# An antibody Fv against a phage ABA sandwich domain

The binder covers a surface of the phage ABA sandwich domain-containing protein built mainly from strands rich in aromatic and aliphatic side chains. The heavy chain lies across these strands and an adjoining loop, while the light chain also reaches a charged helix and the amino terminus.

Target sequence: MNDQQLLELAAKAASMDPPFDKNGVFSAWVGTVEHGHWWDPLNDDGDALRLAVQLDLLIYSYSAEQKCVAKWFAEGFVVEYWHWNQSQGQGAAMRRAIVRAAAEIGKATP

Starting Fv: VH: QVQLQESGPGLVKPSETLSLTCTVSGFSISGYFWHWVRQAPGKGLEWLGIIDDRGLISYNTPFTSRLTISVDTSKNQFSLKLSSVTAADTAVYYCARDEEGYFGHWGQGTLVTVSS VL: EIVLTQSPDFQSVTPKEKVTITCRASWSVDYYLHWYQQKPDQSPKLLIKHTSELESGIPSRFSGSGSGTDFTLTINSLEAEDAATYYCQQGNSSPLTFGQGTKLEIK

In silico complex, binder last:
Amino acid sequence: MNDQQLLELAAKAASMDPPFDKNGVFSAWVGTVEHGHWWDPLNDDGDALRLAVQLDLLIYSYSAEQKCVAKWFAEGFVVEYWHWNQSQGQGAAMRRAIVRAAAEIGKATP
Amino acid sequence: QVQLQESGPGLVKPSETLSLTCTVSGFSISGYFWHWVRQAPGKGLEWLGIIDDRGLISYNTPFTSRLTISVDTSKNQFSLKLSSVTAADTAVYYCARDEEGYFGHWGQGTLVTVSS
Amino acid sequence: EIVLTQSPDFQSVTPKEKVTITCRASWSVDYYLHWYQQKPDQSPKLLIKHTSELESGIPSRFSGSGSGTDFTLTINSLEAEDAATYYCQQGNSSPLTFGQGTKLEIK
């Protein structure tokens, strides 16, 4: 599943109404016209945290073992890993776990 | 060398609780995920659930009301209890270590027969 | 739940031939698709992890390929000891699931 598909499903789980830009890439404006930003939970810690809070995700960090988990109440969970050669990977792995968990919830949302 | 060994009664009466323990040697249980998988005679592999030492517990949907998985880090063991068993629960039960979403280390398996 | 469907269910093959086993996922599993070999009365043995990565100690005649929803295990120049049942498994998301298995017999 590519990142655009992940974001679309995650937005569905969060009850967002996602637009697409002129290139077909998902984007959503959050906040007011004057005090907002483009929603990007894969790259923005605040968007990821708000998504996890909105969906009541349980978050587990295993820094020494280079993995993290996002879990929701329907017995669902996802795991993200990073490797020693991906020095920027730990935070990105957690954001990705949150988005993937949201996307799984979005798949199950009618 | 990581070794996993299942242990417990090989015969369980219907309606009773199946109870198994996986003993891990050569490696600490902490920081890794541990799984139970079963295989009914002549059938395929069925994932039962996952546990770790930080409170991650998740069960496959058909088993949520009957299955309990637990961990005891002081004994380097994790365990399975399956209540209200029937003949359909007769299977070889495996414990396994999660690697990166795959199972590189398996126990030898133990057959549990639910007598009819 | 992600359903994995293997094909074929059963195959009888001649030694030295190439064997292809397919696994199709009902939803994308990215690269989190793994292959196991199981001989009678034995535990499953990991062959291929992450679609195409050969596990240490596994003969190079085994290879894996695919992405997303369509995956293939290939055995080049089949040997007698390759008679076994083969399973694919997805590790992308819970519940973790296995394919129904492909039983391979040698003529």

Numbering runs sequentially along each chain, and binder residues are marked heavy or light. All structures and outcomes here come from computation rather than measurement. Each trial alters the working design, the best variant up to that point.

## Trial 1: heavy I50M

Heavy I50, in CDR-H2, rests against target F77. Relative to the starting design, I50M is predicted to make the Fv a poorer binder and is set aside. The variant has no reliable placement, but a branched side chain may support the ring better than flexible methionine.

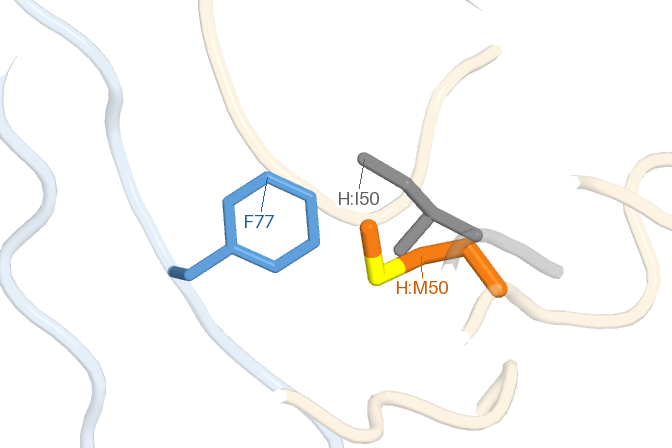
Heavy I50M beside target F77, with the old side chain gray, the new one orange and the target blue. Dashes in these pictures mark polar contacts in a single prediction; the text follows the consensus of the predictions, so the two can differ.

## Trial 2: heavy I57P and light V29D

Heavy I57 grazes target K71 and E75, while light V29 makes no lasting contact. In this model, I57P with V29D appears to leave the Fv much worse at binding, with its position uncertain. Proline or the new charge could distort a binding loop, though neither change is tested alone.

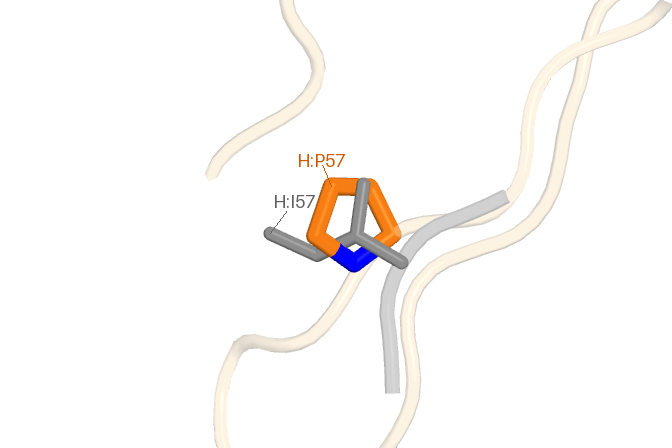
Heavy I57P, with the variant overlaid on the working design's pose.

## Trial 3: heavy E100M

Heavy E100, in CDR-H3, lies against target Y81. E100M is likely a major setback. No dependable structure emerges, but the result suggests that a hydrophobic chain of similar length cannot replace glutamate's polar end.

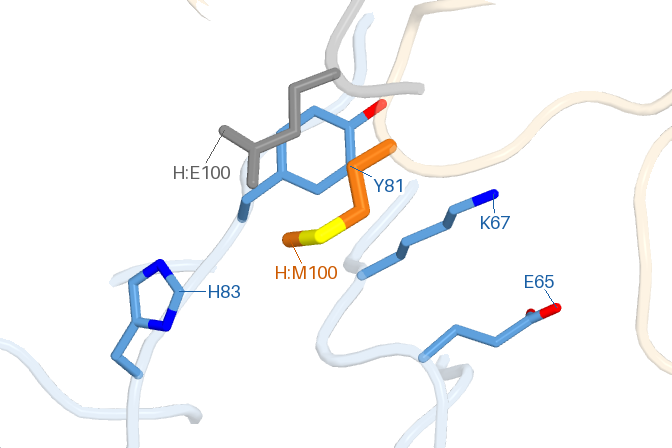
Heavy E100M with target E65, K67, Y81 and H83.

## Trial 4: heavy E100Q

Heavy E100Q keeps the shape of the glutamate beside target Y81 but removes its charge. The modelled interaction loses strength against the working design, and its geometry is unresolved. Since glutamine costs less than methionine, both polarity and negative charge probably count.

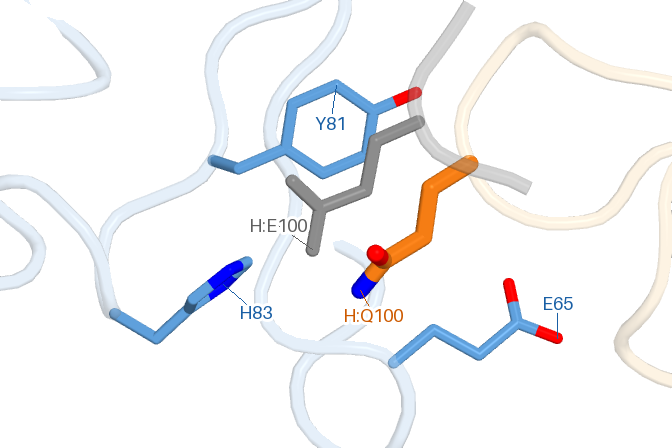
Heavy E100Q with target E65, Y81 and H83.

## Trial 5: light S94M

Light S94, in CDR-L3, nestles against target G76 and F77 and hydrogen-bonds to the backbone of E75 and F77. Relative to the working design, S94M makes the Fv a far poorer predicted binder. New contacts cannot be assigned, but methionine lacks the hydroxyl and is probably too bulky for so close an approach.

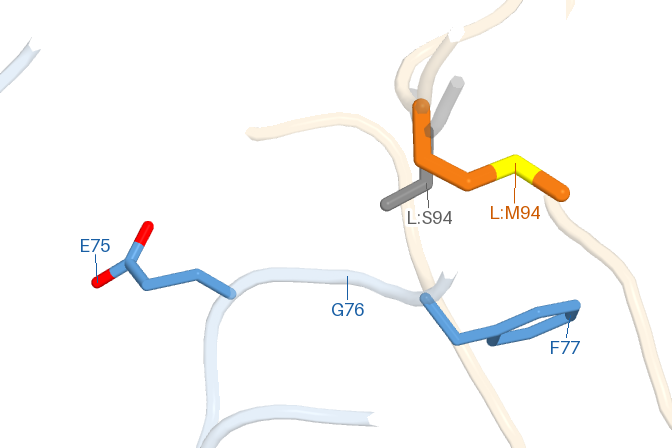
Light S94M with target E75, G76 and F77.

## Trial 6: light Y31N and S93T

Light Y31, in CDR-L1, has no persistent partner, and light S93, in CDR-L3, meets E104 on the target helix. In this model, Y31N with S93T appears to leave the Fv better at binding, and both changes enter the working design.

Light N31 remains unengaged, light T93 still meets target E104, and light S28 loses its contacts with target M1. Threonine's extra methyl may improve the fit or steady the loop, but this trial cannot divide the credit.

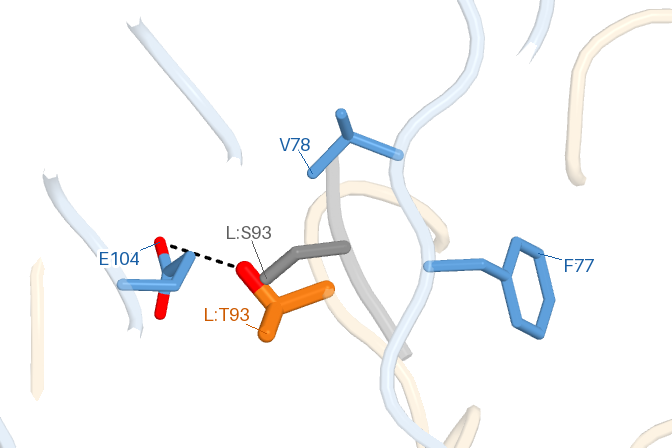
Light S93T with target F77, V78 and E104.

## Trial 7: light T93S

Light T93S restores serine where threonine touches target E104, leaving light N31 in place. The reversal is likely a severe setback, so threonine stays. The variant cannot be placed with confidence, yet the comparison indicates that the methyl matters in this sequence background.

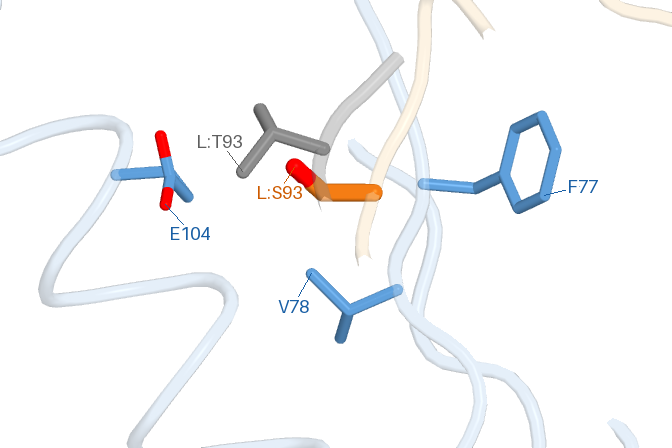
Light T93S with target F77, V78 and E104.

## Trial 8: heavy F33D and Y59N

Heavy F33, in CDR-H1, covers target Y62, K67, V69 and V79, while the backbone of heavy Y59 hydrogen-bonds to target E75. With F33D and Y59N, the computed interaction loses much of its strength and has no clear geometry. Placing a carboxylate on a largely nonpolar patch is a plausible cause, although the two effects are not separated.

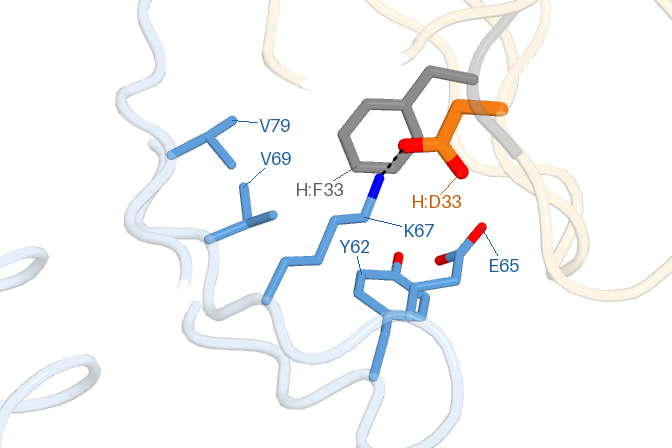
Heavy F33D with target Y62, E65, K67, V69 and V79.

## Trial 9: light N92Y

Light N92, in CDR-L3, hydrogen-bonds to target R100 through both backbone and side chain. Relative to the working design, N92Y is predicted to make the Fv a far better binder, and it is carried forward.

Tyrosine keeps the backbone bond and trades the side-chain bond for packing against the arginine. Light S28 also regains its hydrogen bond to the backbone of target M1. Aromatic rings pair well with arginine's long chain and flat tip, which may be worth more here than a polar bond competing with water.

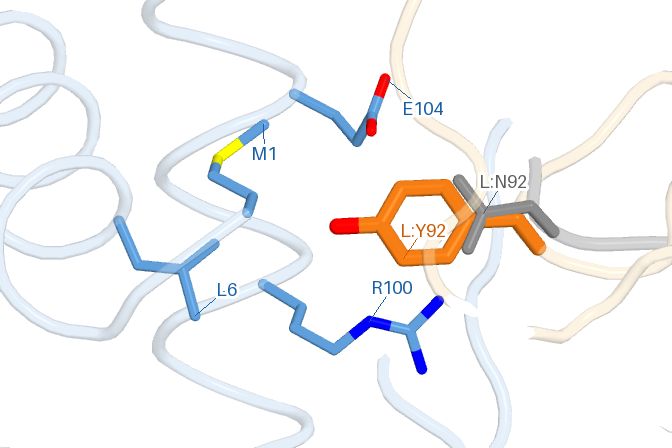
Light N92Y with target M1, L6, R100 and E104.

## Trial 10: light T93S

Light T93S again trims the residue touching target E104, now next to light Y92. In this model, the change appears to leave the Fv no better or worse at binding, and the working design keeps threonine. Serine only brushes target F77, V78, R100 and E104. The neighbouring tyrosine may anchor the loop well enough to make the methyl dispensable, unlike in trial 7.

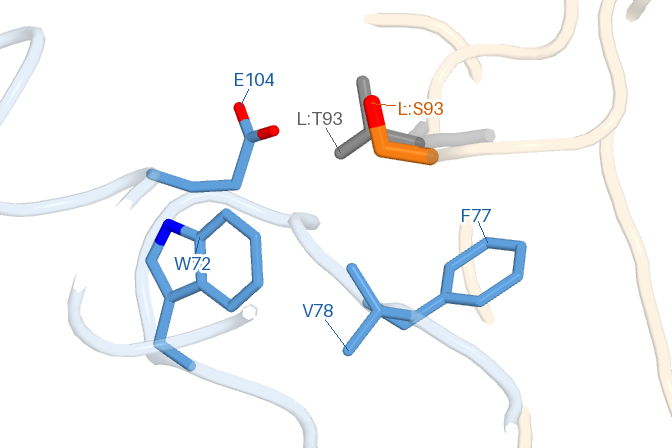
Light T93S with target W72, F77, V78 and E104.

## Trial 11: light D30I

In the working design, light D30 of CDR-L1 hydrogen-bonds to the backbone of target M1. D30I is likely a large setback. Isoleucine cannot make that bond and scarcely reaches M1, suggesting that the target's amino terminus calls for a polar acceptor.

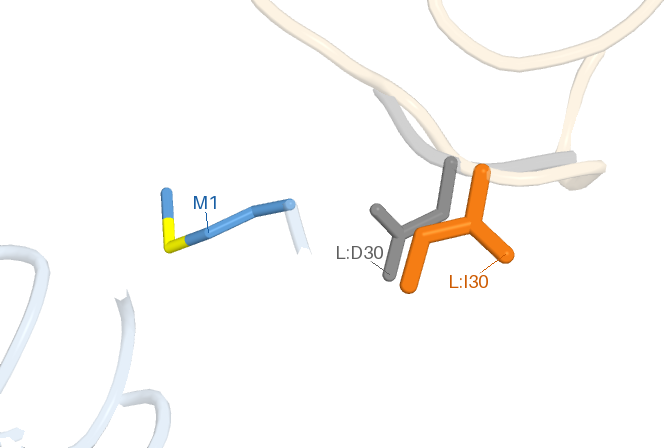
Light D30I with target M1.

## Trial 12: light L96Y

Light L96, in CDR-L3, makes no consistent contact with the target. The modelled interaction of the L96Y variant gains strength over the working design, and the change is kept. Tyrosine reaches target F77, already bordered by heavy W47 and I50. The longer aromatic side chain probably helps the two chains enclose that ring.

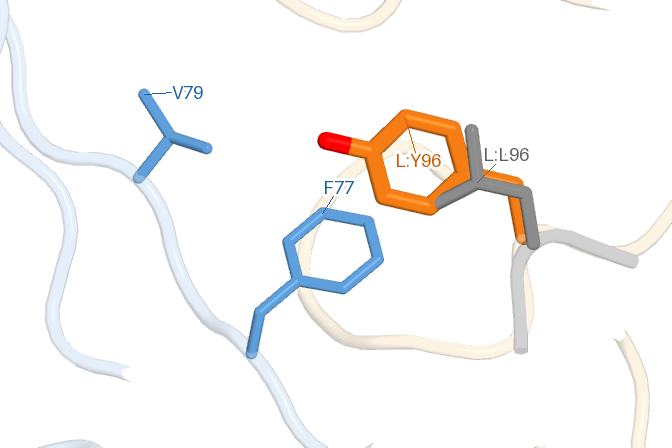
Light L96Y with target F77 and V79.

## Trial 13: heavy D52K and light Y92F

Heavy D52, in CDR-H2, touches and hydrogen-bonds to target Y62, while light Y92 lies along target R100. Relative to the working design, D52K with Y92F is expected to make the Fv a much poorer binder. No trustworthy pose results. The longer, oppositely charged lysine may disrupt the contact with target Y62, but the lost tyrosine hydroxyl could also contribute.

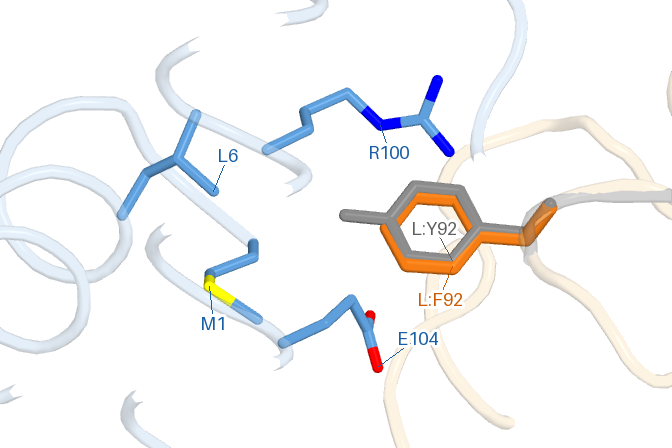
Light Y92F overlaid on the working design's pose, with target M1, L6, R100 and E104.

## Trial 14: light Y96E

Light Y96 sits against target F77. In this model, Y96E appears to leave the Fv far worse at binding. Glutamate makes only glancing contact with the ring, and a new hydrogen bond from heavy S58 to target E75 does not compensate. The likely costs are lost packing and a charge in nonpolar surroundings.

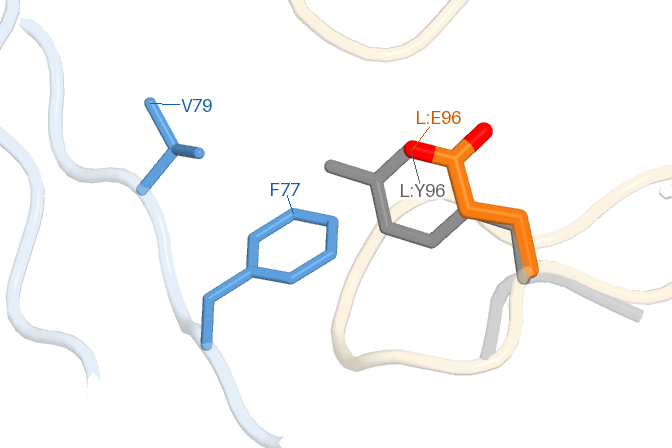
Light Y96E with target F77 and V79.

## Trial 15: heavy G31Y and F33Y

Heavy G31 hydrogen-bonds through its backbone to target K67, and heavy F33 spans target Y62, K67, V69 and V79. Together, G31Y and F33Y are likely a serious setback.

Heavy Y33 retains those partners, but heavy Y31 loses the backbone bond and merely skims target E65. Also gone are the bond from heavy R54 to the backbone of target S61 and the contact of light Y32 with target Y81. Added bulk may shift the whole Fv, though neither change can be blamed alone.

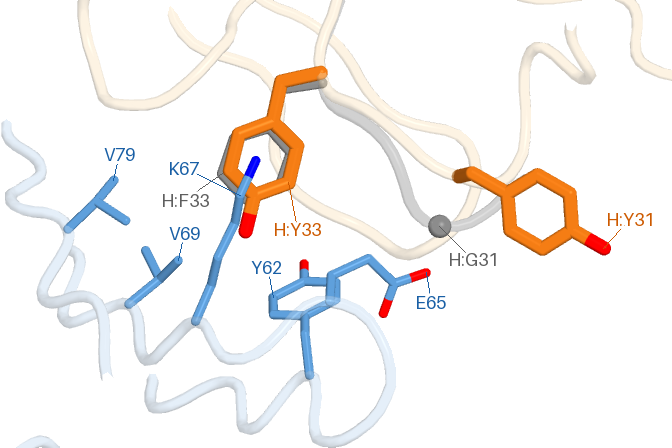
Heavy G31Y and F33Y with target Y62, E65, K67, V69 and V79.

## Trial 16: heavy G101R

The backbone of heavy G101, in CDR-H3, hydrogen-bonds to target Y81. The G101R variant keeps about the predicted binding strength of the working design and is not adopted.

Arginine forms a salt bridge with target E80, bonds to the backbone of V79 and leans on Y81. However, it approaches the like-charged target R100, and both the original hydrogen bond and the contact of light Y32 with target Y81 disappear. Gains and losses seem to cancel.

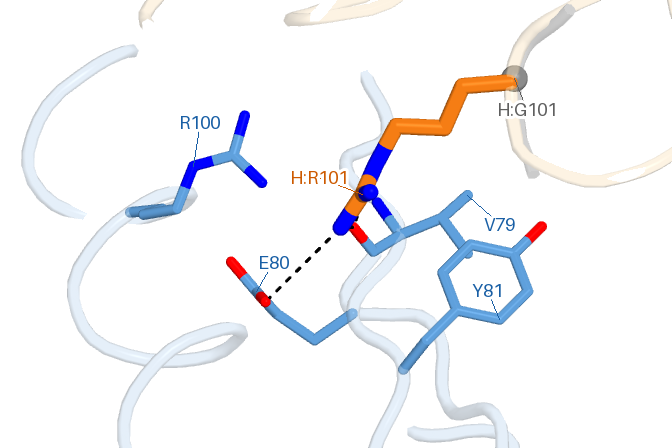
Heavy G101R with target V79, E80, Y81 and R100.

## The resulting design

The best variant is that of trial 12, carrying light Y31N, N92Y, S93T and L96Y. It is predicted to bind far better than the start, and its interface is modelled with confidence.

Final Fv: VH: QVQLQESGPGLVKPSETLSLTCTVSGFSISGYFWHWVRQAPGKGLEWLGIIDDRGLISYNTPFTSRLTISVDTSKNQFSLKLSSVTAADTAVYYCARDEEGYFGHWGQGTLVTVSS VL: EIVLTQSPDFQSVTPKEKVTITCRASWSVDNYLHWYQQKPDQSPKLLIKHTSELESGIPSRFSGSGSGTDFTLTINSLEAEDAATYYCQQGYTSPYTFGQGTKLEIK

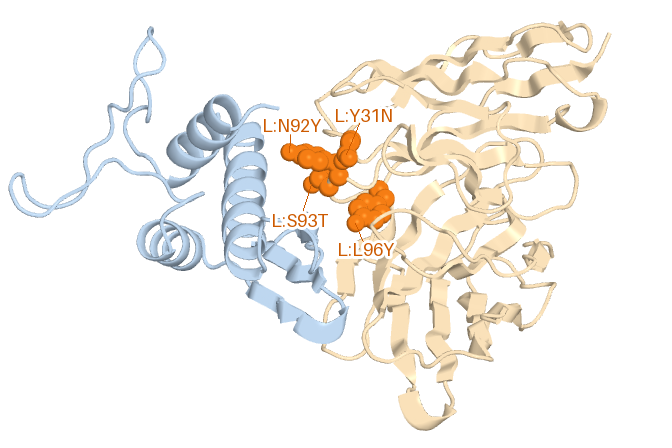
The final complex, with the target pale blue, the binder pale orange and side chains that differ from the start as orange spheres.

## What this target asks of a binder

On the strands, the predictions favor nonpolar and aromatic cover: heavy I50 and light Y96 around target F77, and heavy F33 over target Y62, V69 and V79. At the helix they favor tyrosine at light 92 against target R100. Threonine at light 93 matters beside asparagine, but serine serves about as well once that tyrosine is present.

The preferred polar contacts are a small hydroxyl at light 94 against the target backbone, aspartate at light 30 by target M1, and glutamate at heavy 100 by target Y81. Keeping heavy G31 and D52 also looks prudent, although their evidence, like that for heavy F33, comes from paired changes.

The predictions argue against hydrophobic replacements at those polar sites and against carboxylates on the aromatic patches. An added salt bridge, as at heavy 101, may bring nothing if it displaces existing contacts and sets like charges side by side.